Biochemist: This terminase site mixes greasy helical patches with charged side chains and an acidic tail bearing two phenylalanines. How does a 94-residue minibinder cover the grease while accommodating the charges?

The target is: MAKKKELTRDERILKEERRLKKIYKDIDKDKIGIVEGLIQRAAYMRVTLEDWERDIMENGHIEMFTQSEKTAPYERERPVARLYNTMNKNYQSIINQLSSLLPKDTGGGEDDGFDKFVSAR

The starting binder is: DLKALLEEFEGMPLTPEMLERLLERTEVLRAEVKARAERIHQILKEDLERRGFEPESLAQFQRNFDERMRHINRRNDRFARKARRLQRALRAAQ

In silico complex, binder last:
């Protein structure tokens, strides 16, 4: 059987960007720039988190660290595990911002637009 | 969107029949907007769930969405009530 082609990191990011762009394809024109920026960051973060999860799965959260040749090694959290936690929280913030752009809103507060529609006639 | 829909009706006489069609079109529109928003919200919620966020954070994410939907529904309901009130007034004047 033919071997499945592996996606490069860049290809995985572009794939996630396309997924999110398809989801938001009908967003208001005045929000397009904000949405595209958020999508680019979300796609990068998701792929990076996936790679770090794989690293943590394979190598664990903990490493033996030696501060100097004169001291005994001790356990500490690997830097990738700390970076993962920080990026994961940042990713949530980006998803929250994307969600706040739903649904399409045509006016502020209590204005439903009907009175303006009638009076403009 | 609602603005585009209202523009389609700008050239029409203000009659009970025009208001009935407007109400029909706005009901279709609000159902479409609701379904799309719910679909996108669920996708984003699942994206967050994959990151293992706390149940309280996910619940707040859901509550924020529900509150936005309630605001839109109240606005749409007010629009519909005004349209029907005007429609009844126009029919009574016939």
């Amino acid at each position: 059987m033919a071997k499945k082609k592996e996606l490069t990191r860049d290809e995985r990011i572009l794939k996630e960007e396309r997924r999110l762009k398809k989801i938001y394809k009908d967003i208001d024109k005045d929000k397009i720039g904000i949405v595209e920026g958020l999508i680019q960051r979300a796609a990068y973060m998701r792929v990076t988190l996936e790679d770090w999860e794989r690293d943590i799965m394979e190598n664990g959260h903990i490493e033996m660290f030696t501060q100097s040749e004169k001291t005994a090694p001790y356990e500490r959290e690997r830097p990738v595990a700390r970076l993962y936690n920080t990026m994961n929280k940042n990713y949530q913030s980006i998803i929250n911002q994307l969600s706040s752009l739903l649904p399409k809103d045509t006016g502020g507060g209590e204005d439903d637009g009907f009175d303006k529609f009638v009076s403009a006639r | 969107d609602l603005k585009a829909l209202l523009e389609e009706f700008e050239g029409m006489p203000l009659t009970p029949e025009m208001l009935e069609r407007l109400l029909e079109r706005t009901e279709v529109l609000r159902a479409e907007v609701k379904a799309r928003a719910e679909r996108i919200h669920q996708i984003l919620k699942e994206d967050l769930e994959r990151r293992g966020f706390e149940p309280e954070s996910l619940a707040q994410f859901q509550r924020n969405f529900d509150e936005r939907m309630r605001h839109i529904n109240r606005r749409n309901d007010r629009f519909a009530r005004k349209a029907r009130r005007l429609q009844r007034a126009l029919r009574a004047a016939q």

Structural biologist: We can compare binder mutations against a working design, initially that sequence. Every structure and outcome here is computed, with no experimental confirmation.

Biochemist: Binder Lys82 touches target Phe114 and forms salt bridges with Asp112 and Asp115. Does Lys82→Leu reduce affinity?

Structural biologist: No, predicted affinity seems steady. Leucine keeps only the Phe114 contact, so the bridges look dispensable.

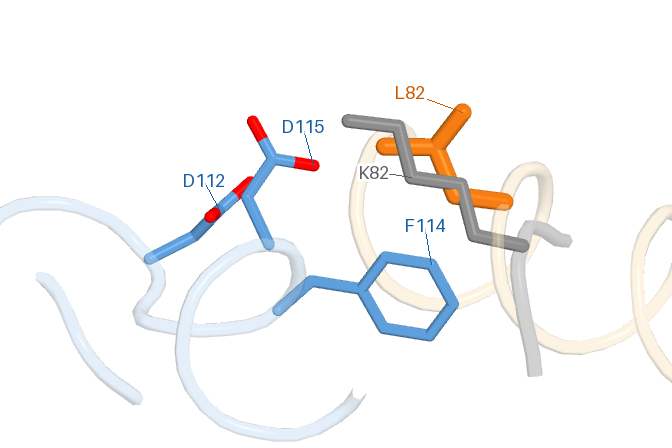
Lys82→Leu beside target Asp112, Phe114 and Asp115, with the old side chain gray, the new orange and the target's residues blue. These views use one predicted model apiece and draw its polar contacts as dashes; the text counts only contacts that most of the models share.

Biochemist: Binder Phe61 rests against target Ile95, Asn96 and Ser99. Does Phe61→His make the binder stickier?

Structural biologist: No, it is modelled as about equally sticky. A hydrogen bond to Asn96 may offset the lost packing.

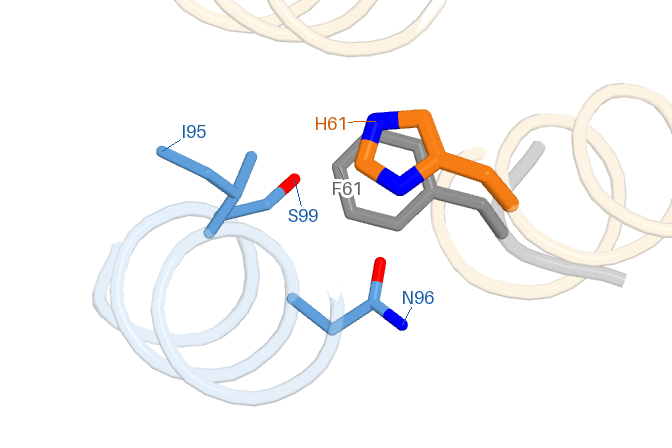
Phe61→His with target Ile95, Asn96 and Ser99.

Biochemist: Binder Leu6 touches target Phe117. Would Leu6→Lys make the binder better?

Structural biologist: Probably not; the prediction looks unchanged. Lysine still meets Phe117, presumably through its hydrocarbon stem.

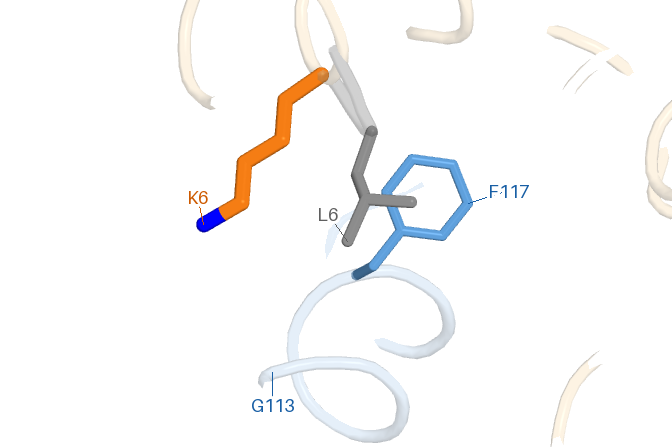
Leu6→Lys with target Gly113 and Phe117.

Biochemist: Binder Glu10 grazes target Arg121. Does Glu10→Asp favor or disfavor binding?

Structural biologist: It is predicted to do neither. The shorter acid remains just as peripheral.

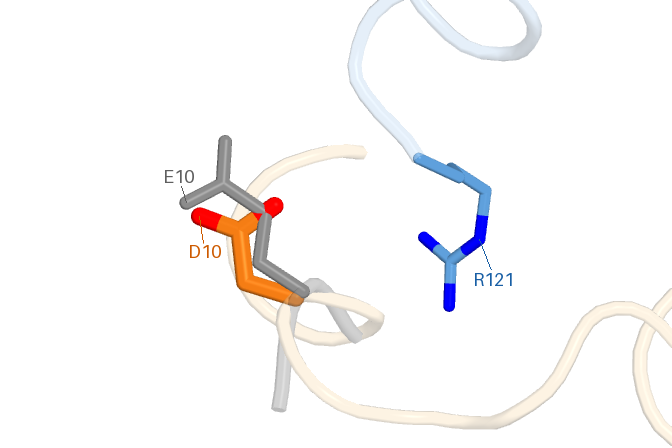
Glu10→Asp with target Arg121.

Biochemist: Binder Leu2 brushes target Asp112, while binder Leu44 sits against target Ile95, Leu98 and Ser99. What happens with Leu2→Lys plus Leu44→Pro?

Structural biologist: Predicted binding deteriorates sharply, and the binder cannot be placed reliably. Proline plausibly disrupts the second helix and its hydrophobic contacts, though neither mutation is tested alone.

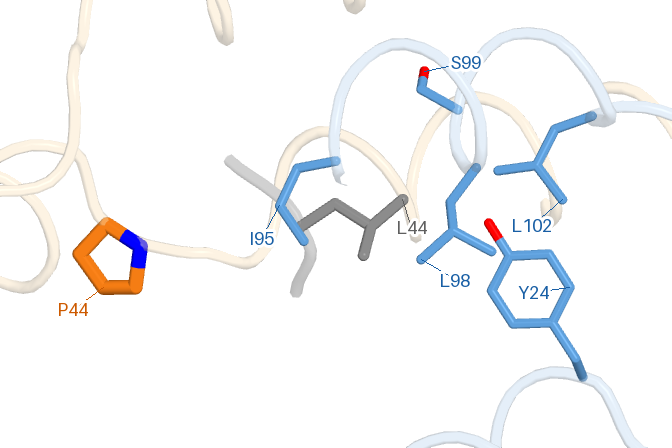
Leu44→Pro, overlaid on the working design's pose, with target Ile95, Leu98 and Ser99.

Biochemist: Binder Arg75 touches target Asp111 and Asp112; binder Arg78 pairs with Asp112 and hydrogen-bonds to the target's Glu110 backbone. Does Arg75→Tyr plus Arg78→Tyr leave binding unchanged?

Structural biologist: Yes, essentially unchanged in the model. Tyr75 lies against target Gly108 and Gly109, and Tyr78 has no lasting partner. The acidic stretch apparently does not require these charges.

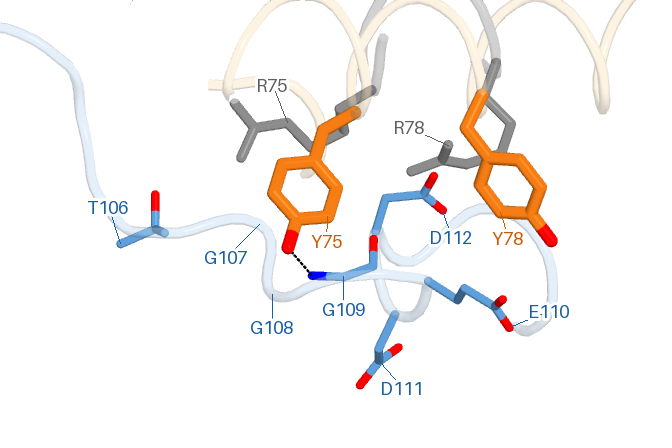
Arg75→Tyr and Arg78→Tyr with target Thr106 through Asp112.

Biochemist: Back at binder Leu6, against target Phe117, does Leu6→Ile reduce affinity?

Structural biologist: No, computed affinity holds steady, probably because the isomer preserves that hydrophobic contact.

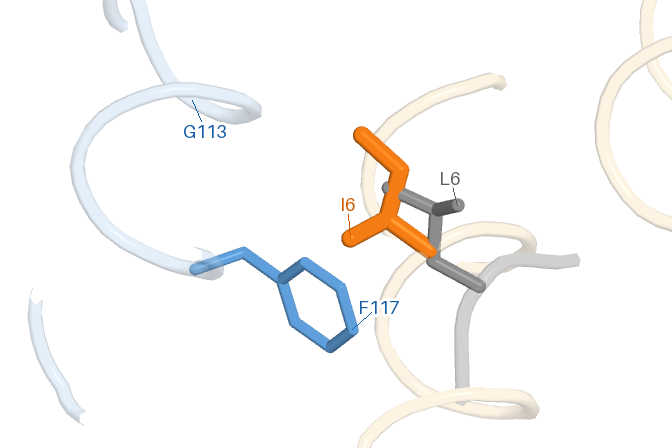
Leu6→Ile with target Gly113 and Phe117.

Biochemist: Binder Asp47 bridges target Arg19 and Arg46, close to Glu16. Binder Arg68 hydrogen-bonds to target Ser99 and Leu102 and touches Ser100. Does Asp47→Ala plus Arg68→Phe make the binder stickier?

Structural biologist: No, it is predicted to be far less sticky, with no trustworthy bound arrangement. Losing both sets of polar interactions could explain that, but their shares cannot be separated.

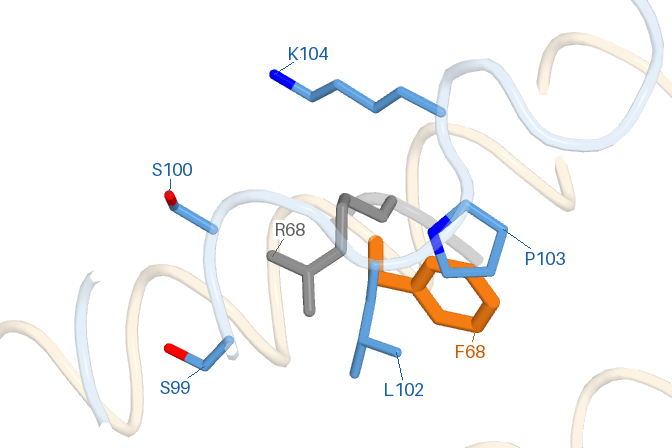
Arg68→Phe with target Ser99, Ser100 and Leu102.

Biochemist: Binder Leu6 and Ala83 touch target Phe117 and Phe114, respectively. Would Leu6→Met plus Ala83→Ile be better?

Structural biologist: Probably not; modelled binding looks unchanged. Met6 adds target Gly113 and Phe114, and Ile83 retains Phe114. Binder Leu19 and Leu22 lose their phenylalanine contacts, so packing may simply be redistributed.

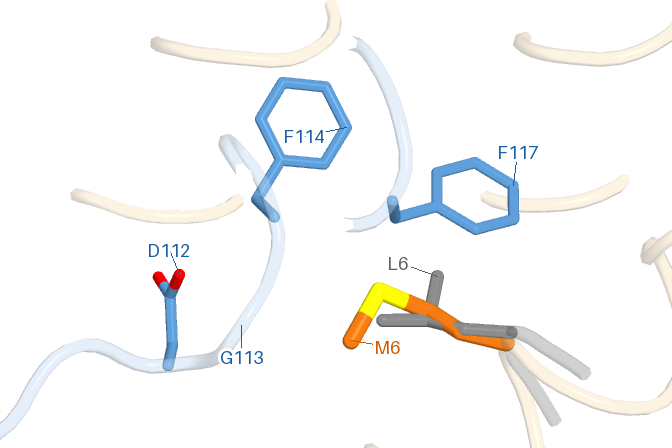
Leu6→Met with target Gly113, Phe114 and Phe117.

Biochemist: Consider binder Lys82 again, bridging target Asp112 and Asp115. Does Lys82→His favor or disfavor binding?

Structural biologist: Neither, by prediction. Histidine hydrogen-bonds to Asp112 and touches target Phe114, again suggesting that the salt bridges are optional.

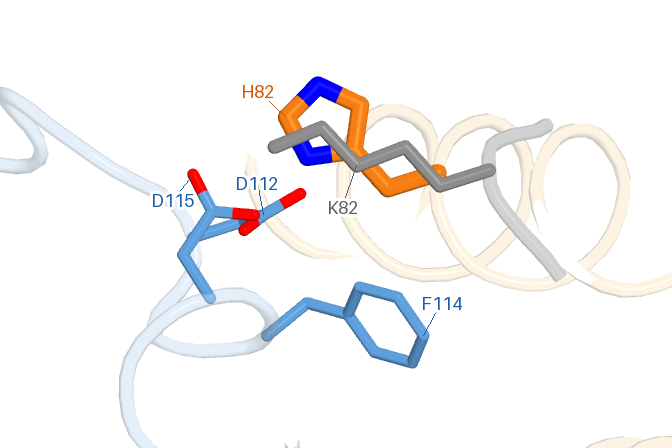
Lys82→His with target Asp112, Phe114 and Asp115.

Biochemist: What happens with Asp47→Asn alone, at the binder acid that pairs with target Arg19 and Arg46?

Structural biologist: Binding is expected to deteriorate. Asparagine hydrogen-bonds to target Glu16, Arg19, Arg46 and Tyr91, but forms no salt bridges. Since its shape is similar, the missing charge is the likely cause. The starting sequence remains the working design.

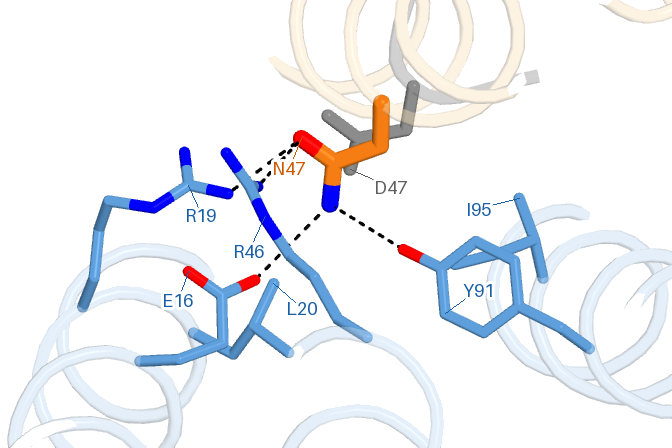
Asp47→Asn with target Glu16, Arg19, Arg46 and Tyr91.

Biochemist: Binder Arg51, in a loop, pairs with target Glu53 and contacts Asn88 and Tyr91. Does Arg51→Phe leave binding unchanged?

Structural biologist: No, predicted binding goes up. The ring nestles among target Arg46, Leu49, Glu50, Tyr84 and Tyr91, the backbone bond to Asn88 survives, and binder Arg50 takes over the Glu53 bridge. This partly aromatic pocket seems to suit a hydrophobic ring. Phe51 joins the working design.

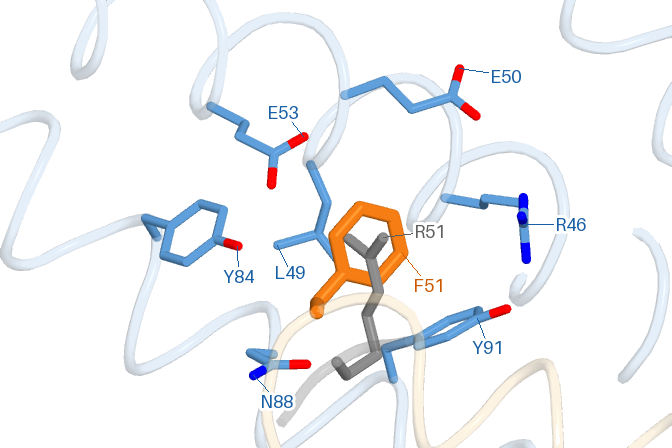
Arg51→Phe with target Arg46, Leu49, Glu50, Tyr84 and Tyr91.

Biochemist: Binder Leu44 now touches target Leu98 and Ser99. Does Leu44→Ile reduce affinity?

Structural biologist: No, modelled affinity seems steady. Isoleucine meets target Ile23, Tyr24 and Ser99, apparently trading one greasy contact for another. Leucine stays.

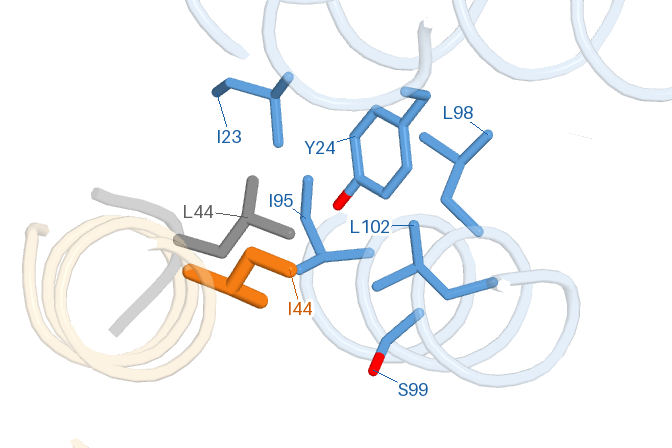
Leu44→Ile with target Ile23, Tyr24, Leu98 and Ser99.

Biochemist: Binder Phe53 has no persistent target contact in the working design. Does Phe53→Ala make it stickier?

Structural biologist: Yes, stickier in the prediction. Alanine only skims target Gln92, so the contacts do not explain the gain. Ala53 is carried forward.

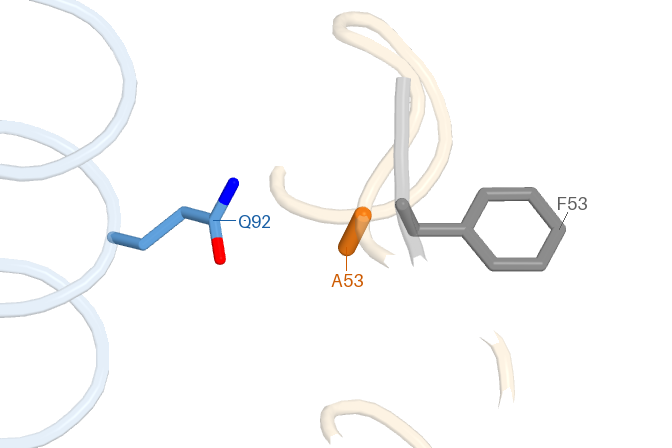
Phe53→Ala with target Gln92.

Biochemist: Binder Asn76 also lacks a regular target partner. Would Asn76→Tyr make the binder better?

Structural biologist: Probably not; computed binding looks unchanged. Tyrosine scarcely reaches target Asp105, and the working design stays as it is.

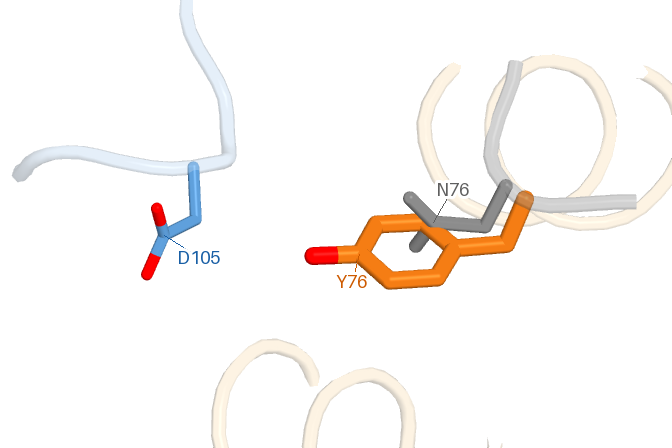
Asn76→Tyr with target Asp105.

Biochemist: Binder Phe61 now lies against target Asn96 and Ser99, while Asn76 remains unengaged. Does Phe61→Leu plus Asn76→Tyr favor or disfavor binding?

Structural biologist: The pair favors predicted binding, and both enter the working design. Leu61 makes a backbone hydrogen bond with Asn96, Tyr76 has no stable contact, and binder Lys3 gains contacts along the target's tail. Since Tyr76 alone changes little, the gain probably requires Leu61, alone or in combination. Leucine may fit better than either ring tried there, but the contacts do not establish why.

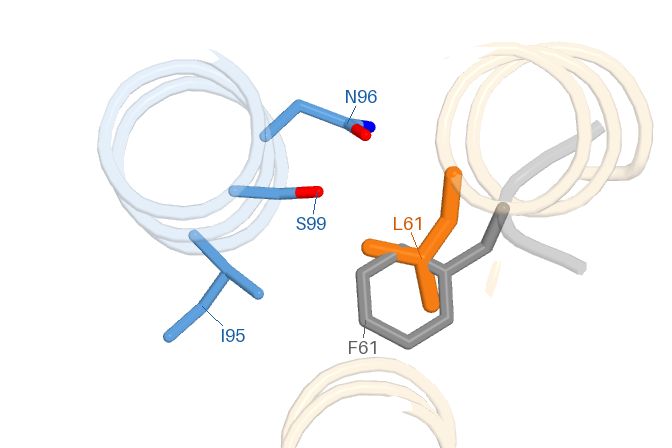
Phe61→Leu with target Ile95, Asn96 and Ser99.

Biochemist: Binder Met12 makes a backbone hydrogen bond with target Arg121. What happens with Met12→Glu?

Structural biologist: Binding is expected to stay level. The bond persists, presumably indifferent to the side chain. Methionine stays.

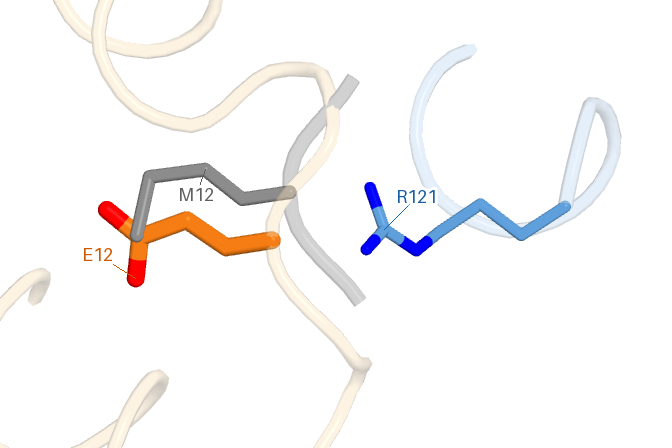
Met12→Glu with target Arg121.

Biochemist: Binder Lys3 pairs with target Asp111 and touches Asp112 and Gly113; binder Leu14 meets target Arg121. Does Lys3→Tyr plus Leu14→Gln leave binding unchanged?

Structural biologist: Yes, about unchanged as modelled. Tyr3 hydrogen-bonds to Asp111 and keeps the other two contacts, while Gln14 bonds to the target backbone at Phe117 and Val118. These exchanges may balance out, and neither mutation is kept.

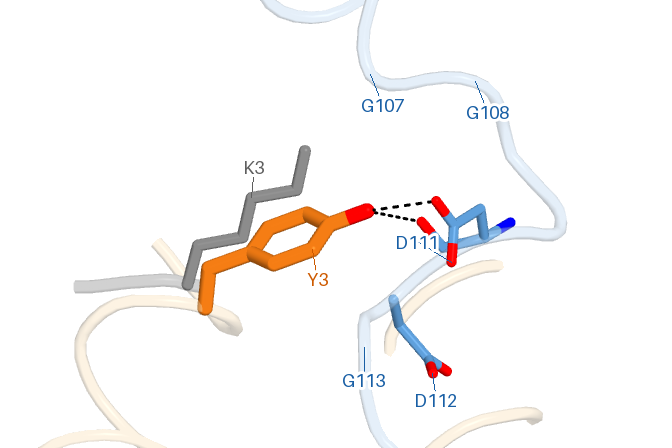
Lys3→Tyr with target Asp111, Asp112 and Gly113.

Biochemist: Which design ranks best overall?

Structural biologist: The one carrying Arg51→Phe, Phe53→Ala, Phe61→Leu and Asn76→Tyr, which is predicted to bind far better than the start, with a confidently modelled interface.

Its sequence is: DLKALLEEFEGMPLTPEMLERLLERTEVLRAEVKARAERIHQILKEDLERFGAEPESLAQLQRNFDERMRHINRRYDRFARKARRLQRALRAAQ

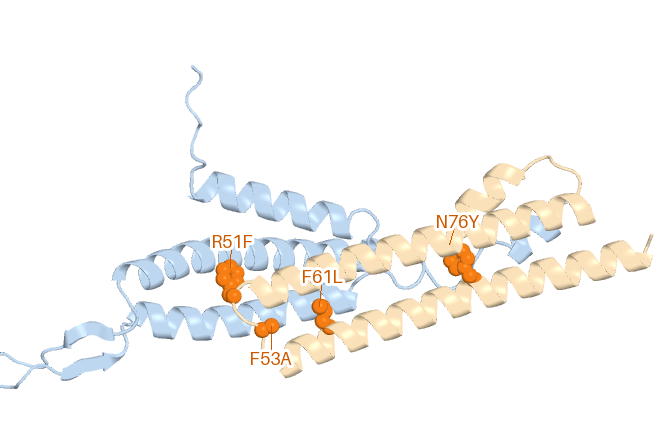
The final complex, with the target pale blue, the binder pale orange and side chains that differ from the start as orange spheres.

Biochemist: So what does this target want from a binder?

Structural biologist: Against the target's helices, the predictions favor a negative charge at binder position 47, facing target Arg19 and Arg46, and a hydrophobic ring at 51, beside target Leu49, Tyr84 and Tyr91. Aliphatic binder residues at 40, 44 and 48 cover the patch around target Ile23, Ile95 and Leu102. With Phe51 present, the predictions also prefer a small alanine at 53, and leucine at 61 together with tyrosine at 76.

At the target's tail, binder positions 6, 9, 18, 19, 79, 83 and 86 supply hydrophobic cover for target Phe114 and Phe117. The mutations tried around that tail change little, even when they remove salt bridges.

The predictions argue against neutralizing binder Asp47. They also suggest avoiding proline at helical position 44 and a nonpolar replacement for Arg68, though both of those warnings rest on paired mutations.